# A nanobody against the ribonuclease P protein component

A leucine ends the chain of the ribonuclease P protein component from Chloroflexota, and our starting nanobody (VHH) wraps around it. Beside this terminal residue lie a short loop and a hydrophobic patch between helices. Every structure and every effect on binding described here is computed, not measured.

Target sequence, possibly one domain of the protein: MQRERRLRKSSDFAAARRHGRSWADPLLVLIARRNGADASRFGFAVGRRVGNAVVRNQIKRRLRALTRPVDIADGWDLLFIARQGAANSSFSELARAVSRLLKRSRVASL

Starting nanobody: EVQLVESGGGLVQPGGSLRLSCAASGRITGNYVMGWYRQAPGKGRELVAGIYLFLDFTGYADSVKGRFTISRDNAKNTLYLQMNSLRPEDTAVYYCAFKEVRSGTPRRKRKIYWGQGTLVTVSS

Backbone model:
Amino acid sequence: MQRERRLRKSSDFAAARRHGRSWADPLLVLIARRNGADASRFGFAVGRRVGNAVVRNQIKRRLRALTRPVDIADGWDLLFIARQGAANSSFSELARAVSRLLKRSRVASL
Amino acid sequence: EVQLVESGGGLVQPGGSLRLSCAASGRITGNYVMGWYRQAPGKGRELVAGIYLFLDFTGYADSVKGRFTISRDNAKNTLYLQMNSLRPEDTAVYYCAFKEVRSGTPRRKRKIYWGQGTLVTVSS
């Protein structure tokens, strides 16, 4: 049984924001930072300005599903931050935003 | 478990075209990474084209950009590689691959399933 690795602590989110490289899309921001470990971790930040708890949780679930198969180099923390436009996005629109960010950042292998 | 069956290889003249197919069975549906690799005699296996099925995120080796197109038919669970403007240096055994990836999993623990390969020969 293999657990997915997640950024959970607010200090880890803050460290990524402070020291990571970032790329912006109309729906999302991606931040990438080396973490010094052999496993990579994924974080998802959906602020209250995006929507109520139901909307925010839906966006988080969608982002987790879209990023689960992403093959990245070992030792990276990736933080996806939802922007206000994500609240009204479809699953397909969110998927295209993730794809654009992965292409621009070059963090994903094929 | 996943099984991959390639077809469509053969002998073709320079400038010609071929379409490779990879029929997949088992748990290939969903948001996984699939791709085509090739191995010329005496060389290592190299990525030719890849696709993240759910994301429509595709990528190509520089040597094939503009000539090759990866695509899929989800209803048939089939991956394709359209190869146009073929050159003698494209001669290789072409392999379909499926990568089963979970986010954050170290690369040493990731599983890759390979087909048996299909030979493409580009020669006058």

Numbering runs sequentially along each chain and follows no antibody scheme. Initially, the binder's Val33, Leu47 and Tyr52 meet that terminal leucine, target Leu110. CDR2 covers the helical patch, while basic side chains in CDR3 pair with target Asp71 and Asp38. All mutations are in the binder, and each mutant is made from and compared with the reference, the best design so far.

## CDR3 at target Arg68

Ser103Asp is expected to bind about as well as the starting design. The serine lies against target Phe42 and Arg68, with a backbone hydrogen bond to the latter. Aspartate trades that bond and Phe42 for a salt bridge to Arg68, and the pose shifts. The gains and losses probably cancel, and serine stays.

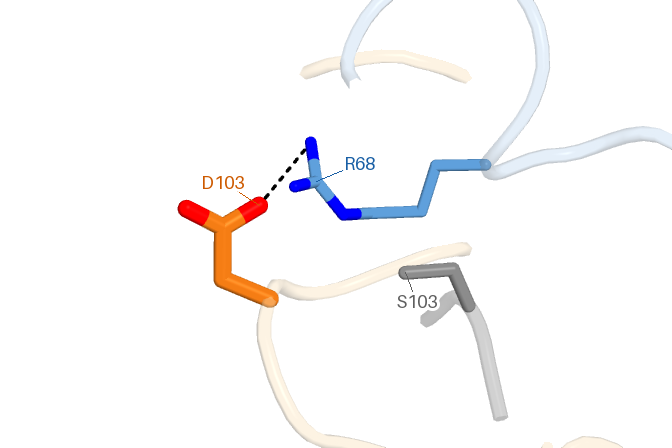
Ser103Asp near target Arg68, with the old binder laid onto the new pose; in close-ups the old side chain is gray, the new one orange and the target blue. In every panel, a dashed line is a polar contact in that particular model; the description keeps to bonds found in a majority of the models.

## CDR2 on the helical patch

With Phe54Leu, the nanobody is expected to be a stronger binder. Phenylalanine rests on target Phe91 alone, whereas leucine also reaches Leu66. The smaller, flexible side chain seems to fit between them better than a flat ring does. This mutant becomes the reference.

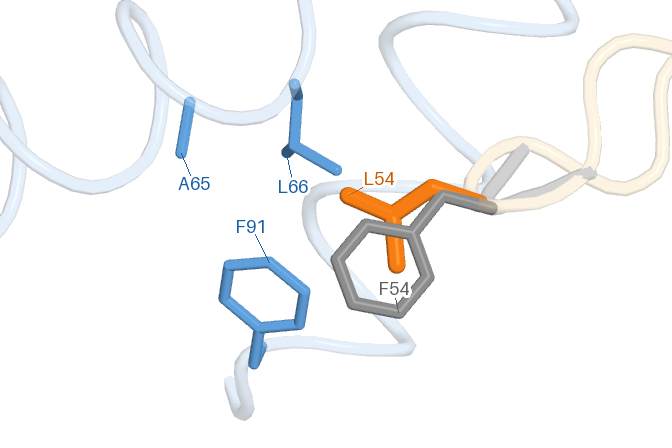
Phe54Leu beside target Ala65, Leu66 and Phe91.

Leu55Ala together with Phe57Tyr is expected to give a much weaker binder, and no reliable complex emerges. In the reference, Leu55 fills the space among target Leu66, Ala95 and Val98, and Phe57 leans on Lys103. Alanine would leave much of that space empty, a plausible cause, although the added tyrosine hydroxyl may contribute.

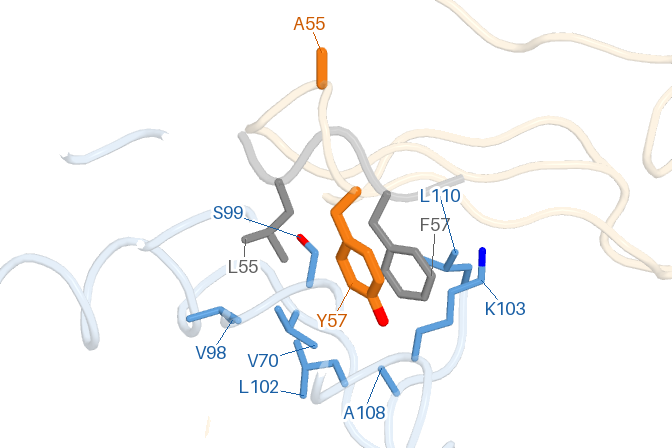
Leu55Ala and Phe57Tyr near target Val98, Leu102 and Lys103.

The mutant carrying Tyr32Gly, Leu55Ile and Arg110Lys is expected to be a stronger binder. Isoleucine keeps leucine's hydrophobic partners, and in a shifted pose its backbone hydrogen-bonds to target Ser99 while binder Phe57 reaches target Ala108. Gly32 grazes target Pro69, where tyrosine had no steady partner, and Lys110 gives up arginine's salt bridge to target Asp71. CDR2 may be better seated, but no single mutation can be credited. All three enter the reference.

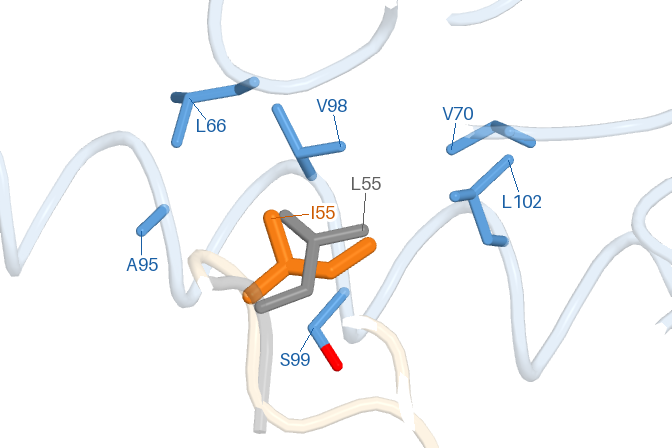
Leu55Ile among target Leu66, Ala95, Val98 and Ser99.

## The flanks at target Arg68 and Leu110

A much weaker binder is expected from Ile51Tyr, Arg102Lys and Thr105Val. In the reference, binder Arg102 and Thr105 both hydrogen-bond through their backbones to target Arg68; lysine only brushes it and valine loses contact. Position 51 loses its light touch on target Leu110, and binder Tyr52 its bond to the backbone of target Asp71. Since backbone bonds disappear, altered loop conformations are a likely explanation.

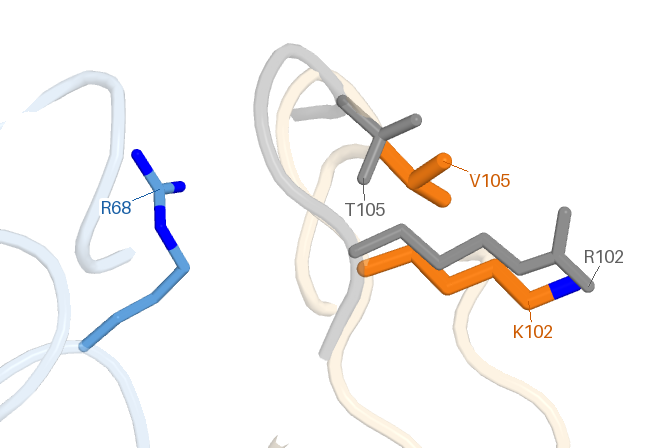
Arg102Lys and Thr105Val near target Arg68.

Combining Gly50Ala, Phe57Leu and Lys110Arg leaves predicted binding essentially unchanged. Alanine, like glycine, only skims target Leu110. Leu57 keeps target Leu102 and Lys103 but loses Ala108, and the restored arginine hydrogen-bonds to the backbone of target Arg68. These small differences may offset one another, and the reference stands.

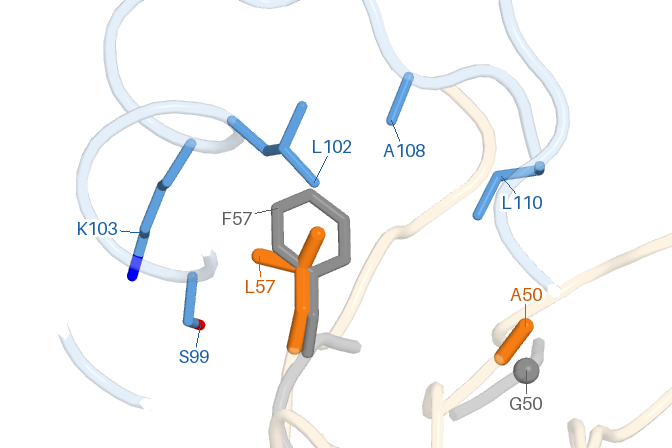
Phe57Leu and Gly50Ala with target Leu102, Lys103, Ala108 and Leu110.

## The hollow around target Leu66 and Val98

Gly32Asn, Ile55Arg and Pro106Phe are expected to make a much weaker binder, with no dependable pose. Gly32 and Pro106 make only glancing contacts, with target Pro69 and Arg68 respectively, but Ile55 sits among hydrophobic side chains. Burying a charge there is costly, so arginine is the leading suspect.

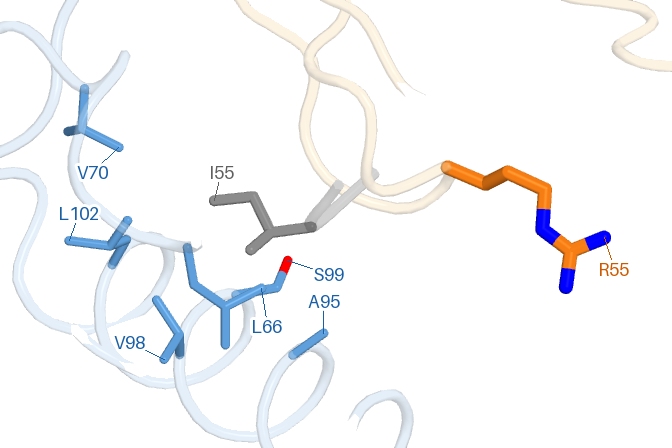
Ile55Arg laid onto the reference pose, near target Leu66, Ala95 and Val98.

Pairing Tyr52Met with Ile55Trp is also expected to yield a much weaker binder, and the complex cannot be placed with confidence. Tyr52 rests on target Pro69, Val70 and Leu110 and hydrogen-bonds to the backbones of Asp71 and Ser109. Methionine has neither its ring nor its hydroxyl, and tryptophan is probably too large for the hollow at 55. Either could be responsible.

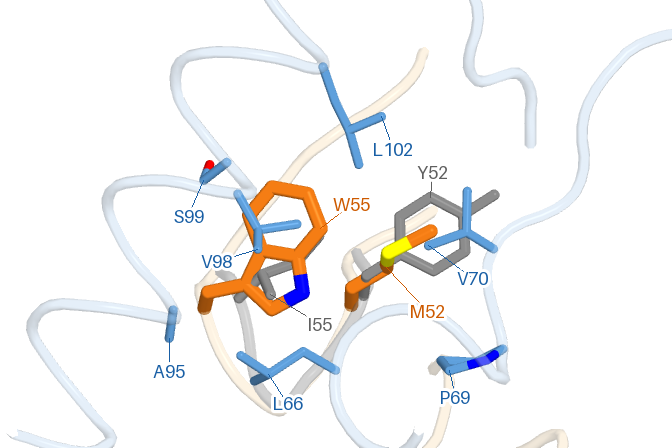
Tyr52Met and Ile55Trp laid onto the reference pose, near target Leu66, Pro69, Val70 and Val98.

For Ile55Lys with Asp56Tyr and Thr58Tyr, the expectation is a much weaker binder, again without a convincing pose. Asp56 and Thr58 sit at the margin, by target Ser99 and Leu110 respectively. Lysine would bring a charge into isoleucine's nonpolar surroundings, though the new rings could also disturb the loop.

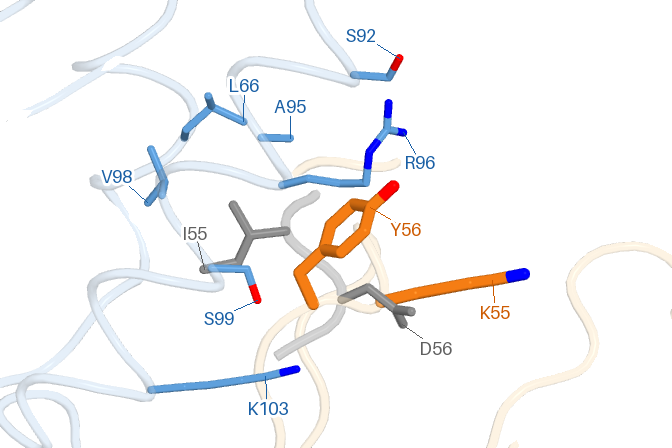
Ile55Lys and Asp56Tyr laid onto the reference pose, near target Ala95, Val98 and Ser99.

The Leu54Val and Phe57Asp mutant is expected to be a much weaker binder. Valine keeps target Phe91 but falls short of Leu66. Aspartate gains a hydrogen bond to target Ser99 and a salt bridge to Lys103, while giving up phenylalanine's packing on Leu102 and Ala108. The pose moves, and binder Asn31 lets go of target Ala65 and Pro69. The new polar contacts apparently cannot repay these losses.

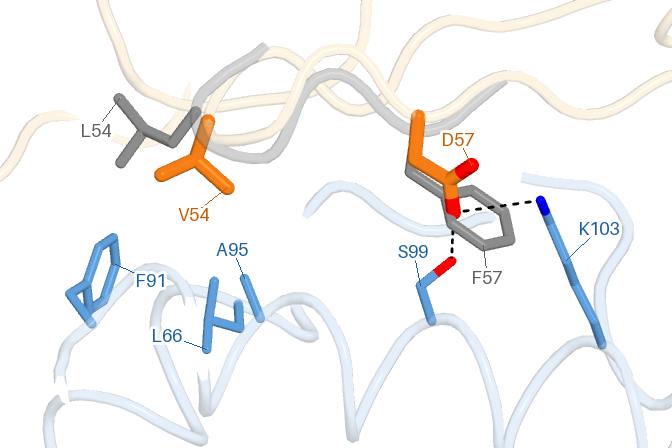
Leu54Val and Phe57Asp with target Leu66, Phe91, Ser99 and Lys103, the old binder laid onto the new pose.

Introducing Ile55Leu, Asp56Met and Arg108His is expected to produce a weaker binder. Leucine reproduces isoleucine's contacts, including the backbone bond to target Ser99. Positions 56 and 108 lose their faint contacts with target Ser99 and Gln2, and binder Phe57 slips off target Ala108. Such modest changes do not clearly explain the result.

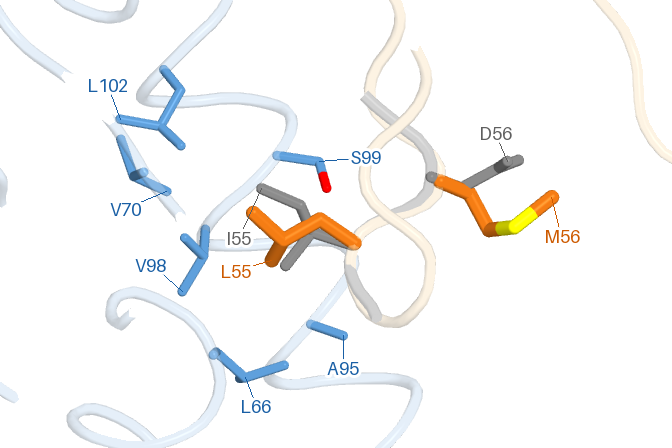
Ile55Leu and Asp56Met near target Leu66, Val98 and Ser99.

## Target Phe91 and the rim of the site

Leu54Ile on its own is expected to be a weaker binder. Like valine, isoleucine holds target Phe91 and misses Leu66, and new contacts from binder Arg107 to target Phe42, Thr67 and Arg68 do not compensate. Leucine and isoleucine are isomers, so shape probably matters: branching next to the backbone seems to put the bulk in the wrong place.

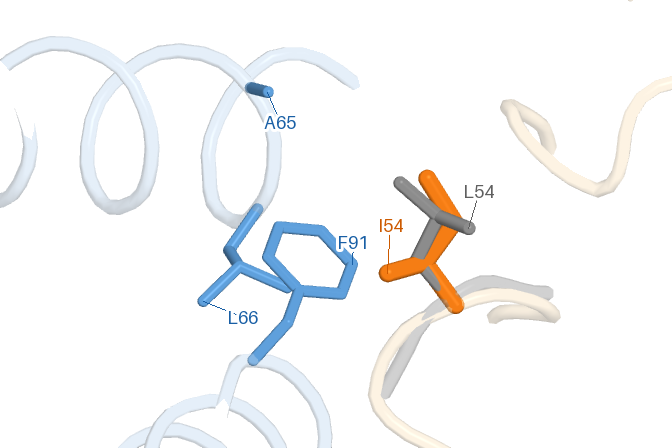
Leu54Ile beside target Ala65, Leu66 and Phe91.

In CDR3, Pro106Gln with Arg108Thr is expected to bind much as the reference does. Position 106 loses its slight contact with target Arg68, while position 108 leaves the fringe of Gln2 to lie against Arg68. This stretch appears fairly tolerant, and neither mutation is kept.

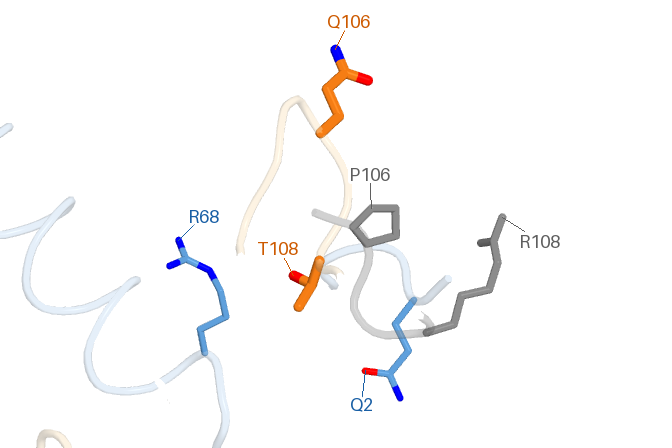
Pro106Gln and Arg108Thr with target Gln2 and Arg68, the old binder laid onto the new pose.

A weaker binder is expected when Leu54Ser is made alone. Serine still touches target Leu66 and hydrogen-bonds to its backbone, but no longer reaches Phe91. Binder Asn31 also loses target Ala65 and Pro69. A small polar group seems a poor exchange for leucine's nonpolar surface.

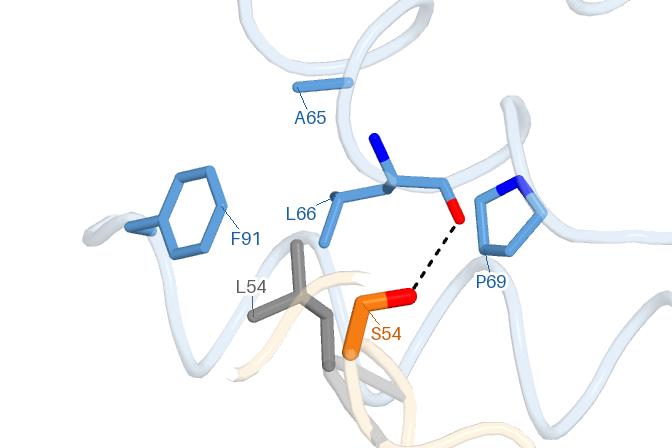
Leu54Ser with target Ala65, Leu66, Pro69 and Phe91.

Leu54Thr, Ile55Tyr and Asp56Gly together are expected to give a much weaker binder, whose position on the target is uncertain. Both aliphatic residues that cover target Leu66 are replaced, one by a short polar side chain and one by a bulky ring. Glycine may loosen the loop as well, and the effects cannot be separated.

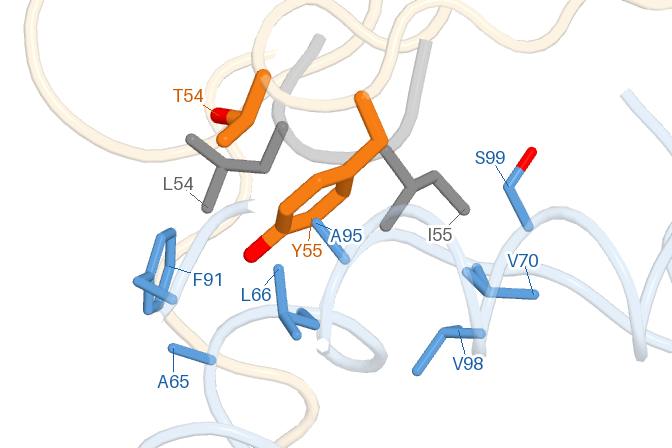
Leu54Thr and Ile55Tyr laid onto the reference pose, near target Leu66, Phe91 and Val98.

With Leu54Gln and Lys99Leu, we expect a much weaker binder. Glutamine only grazes target Leu66 and Ala95, where leucine was seated against Leu66 and Phe91. Binder Leu99 cannot make lysine's salt bridge to target Asp71 and finds no steady partner. Both losses plausibly count.

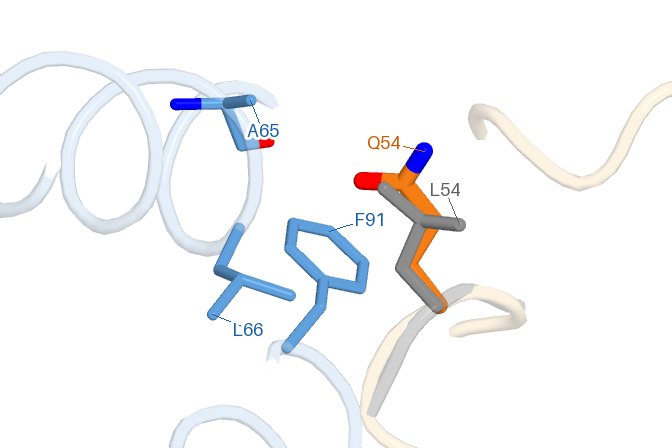
Leu54Gln beside target Ala65, Leu66 and Phe91.

## From target Lys103 to the chain end

Asp56Ser with Phe57Leu is expected to be a stronger binder. Serine, like aspartate, lightly touches target Ser99. Leucine keeps target Leu102 and Lys103 without Ala108, and binder Tyr52 loses its bond to the backbone of target Asp71, so the contacts do not explain the gain. Phe57Leu was earlier part of a neutral mutant, which hints at a role for serine without isolating it. Both mutations join the reference.

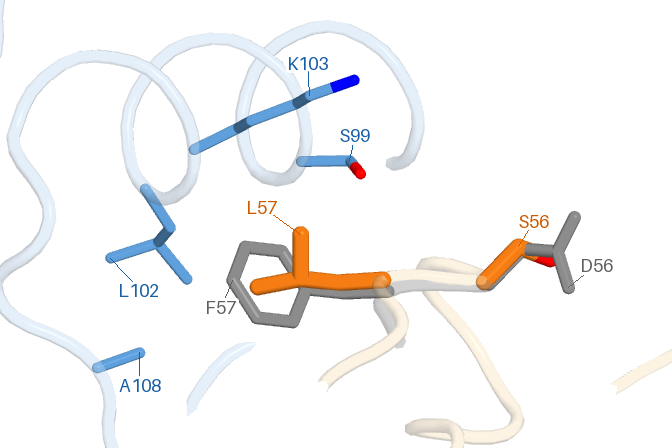
Asp56Ser and Phe57Leu near target Ser99, Leu102, Lys103 and Ala108.

The combination of Gly32Asn, Gly50Ser and Tyr52Trp is expected to be a much weaker binder, and no trustworthy pose is found. Tryptophan lacks the hydroxyl that tyrosine can offer the backbone of target Ser109, and may crowd Pro69, Val70 and Leu110. Replacing the glycines, which lie close to target Pro69 and Leu110, could add strain.

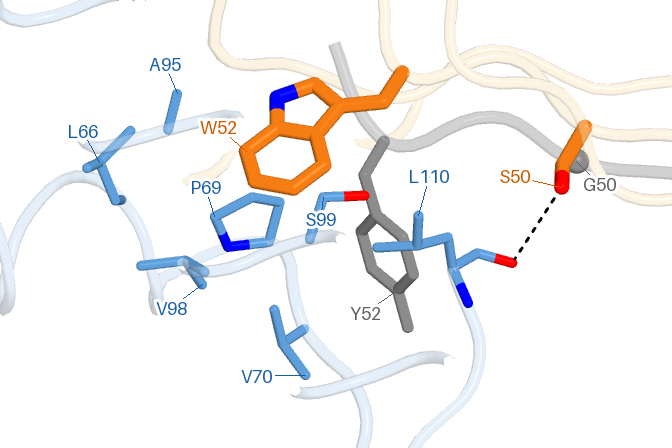
Tyr52Trp and Gly50Ser laid onto the reference pose, near target Pro69, Val70 and Leu110.

## The assembled interface

The best design overall carries Tyr32Gly, Phe54Leu, Leu55Ile, Asp56Ser, Phe57Leu and Arg110Lys. It is expected to be a much stronger binder than the starting nanobody, and its interface is confidently predicted.

Final nanobody: EVQLVESGGGLVQPGGSLRLSCAASGRITGNGVMGWYRQAPGKGRELVAGIYLLISLTGYADSVKGRFTISRDNAKNTLYLQMNSLRPEDTAVYYCAFKEVRSGTPRRKKKIYWGQGTLVTVSS

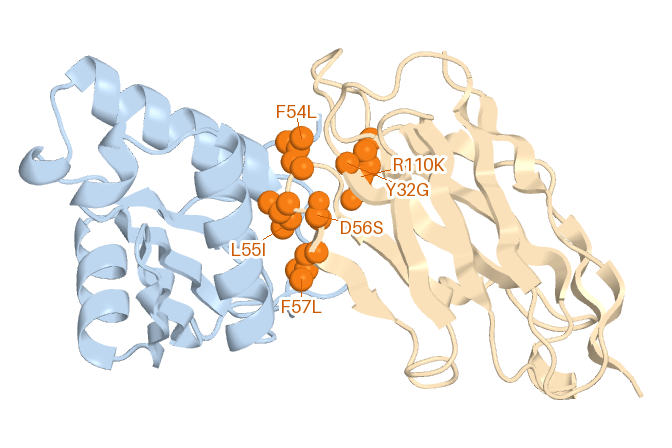
The final complex, with the target pale blue, the binder pale orange and side chains that differ from the start as orange spheres.

## What this target wants from a binder

The predictions favor medium-sized aliphatic side chains in CDR2 against the helical patch. The clearest case is leucine at binder position 54, which beats phenylalanine, isoleucine and serine in single mutants and, in the final model, rests on target Leu66. Position 55 suits isoleucine or leucine against target Leu66, Ala95 and Val98, with a backbone bond to Ser99. Position 57 takes leucine or phenylalanine over target Leu102 and Lys103, and the best design has serine next door at 56.

They also favor keeping binder Tyr52, which spans target Pro69, Val70 and Leu110 and bonds to the Ser109 backbone. Around it, binder Asn31 holds target Ala65 and Pro69, Leu47 covers target Leu110, and Val101 lies on target Arg68 and Pro69.

The changes to avoid are charged, aromatic or very small residues at 55, replacement of Tyr52, and aspartate at 57, although each was tried only alongside other mutations. New salt bridges bring no predicted gain in the mutants that make them, so close nonpolar fit appears to be the better investment on this surface.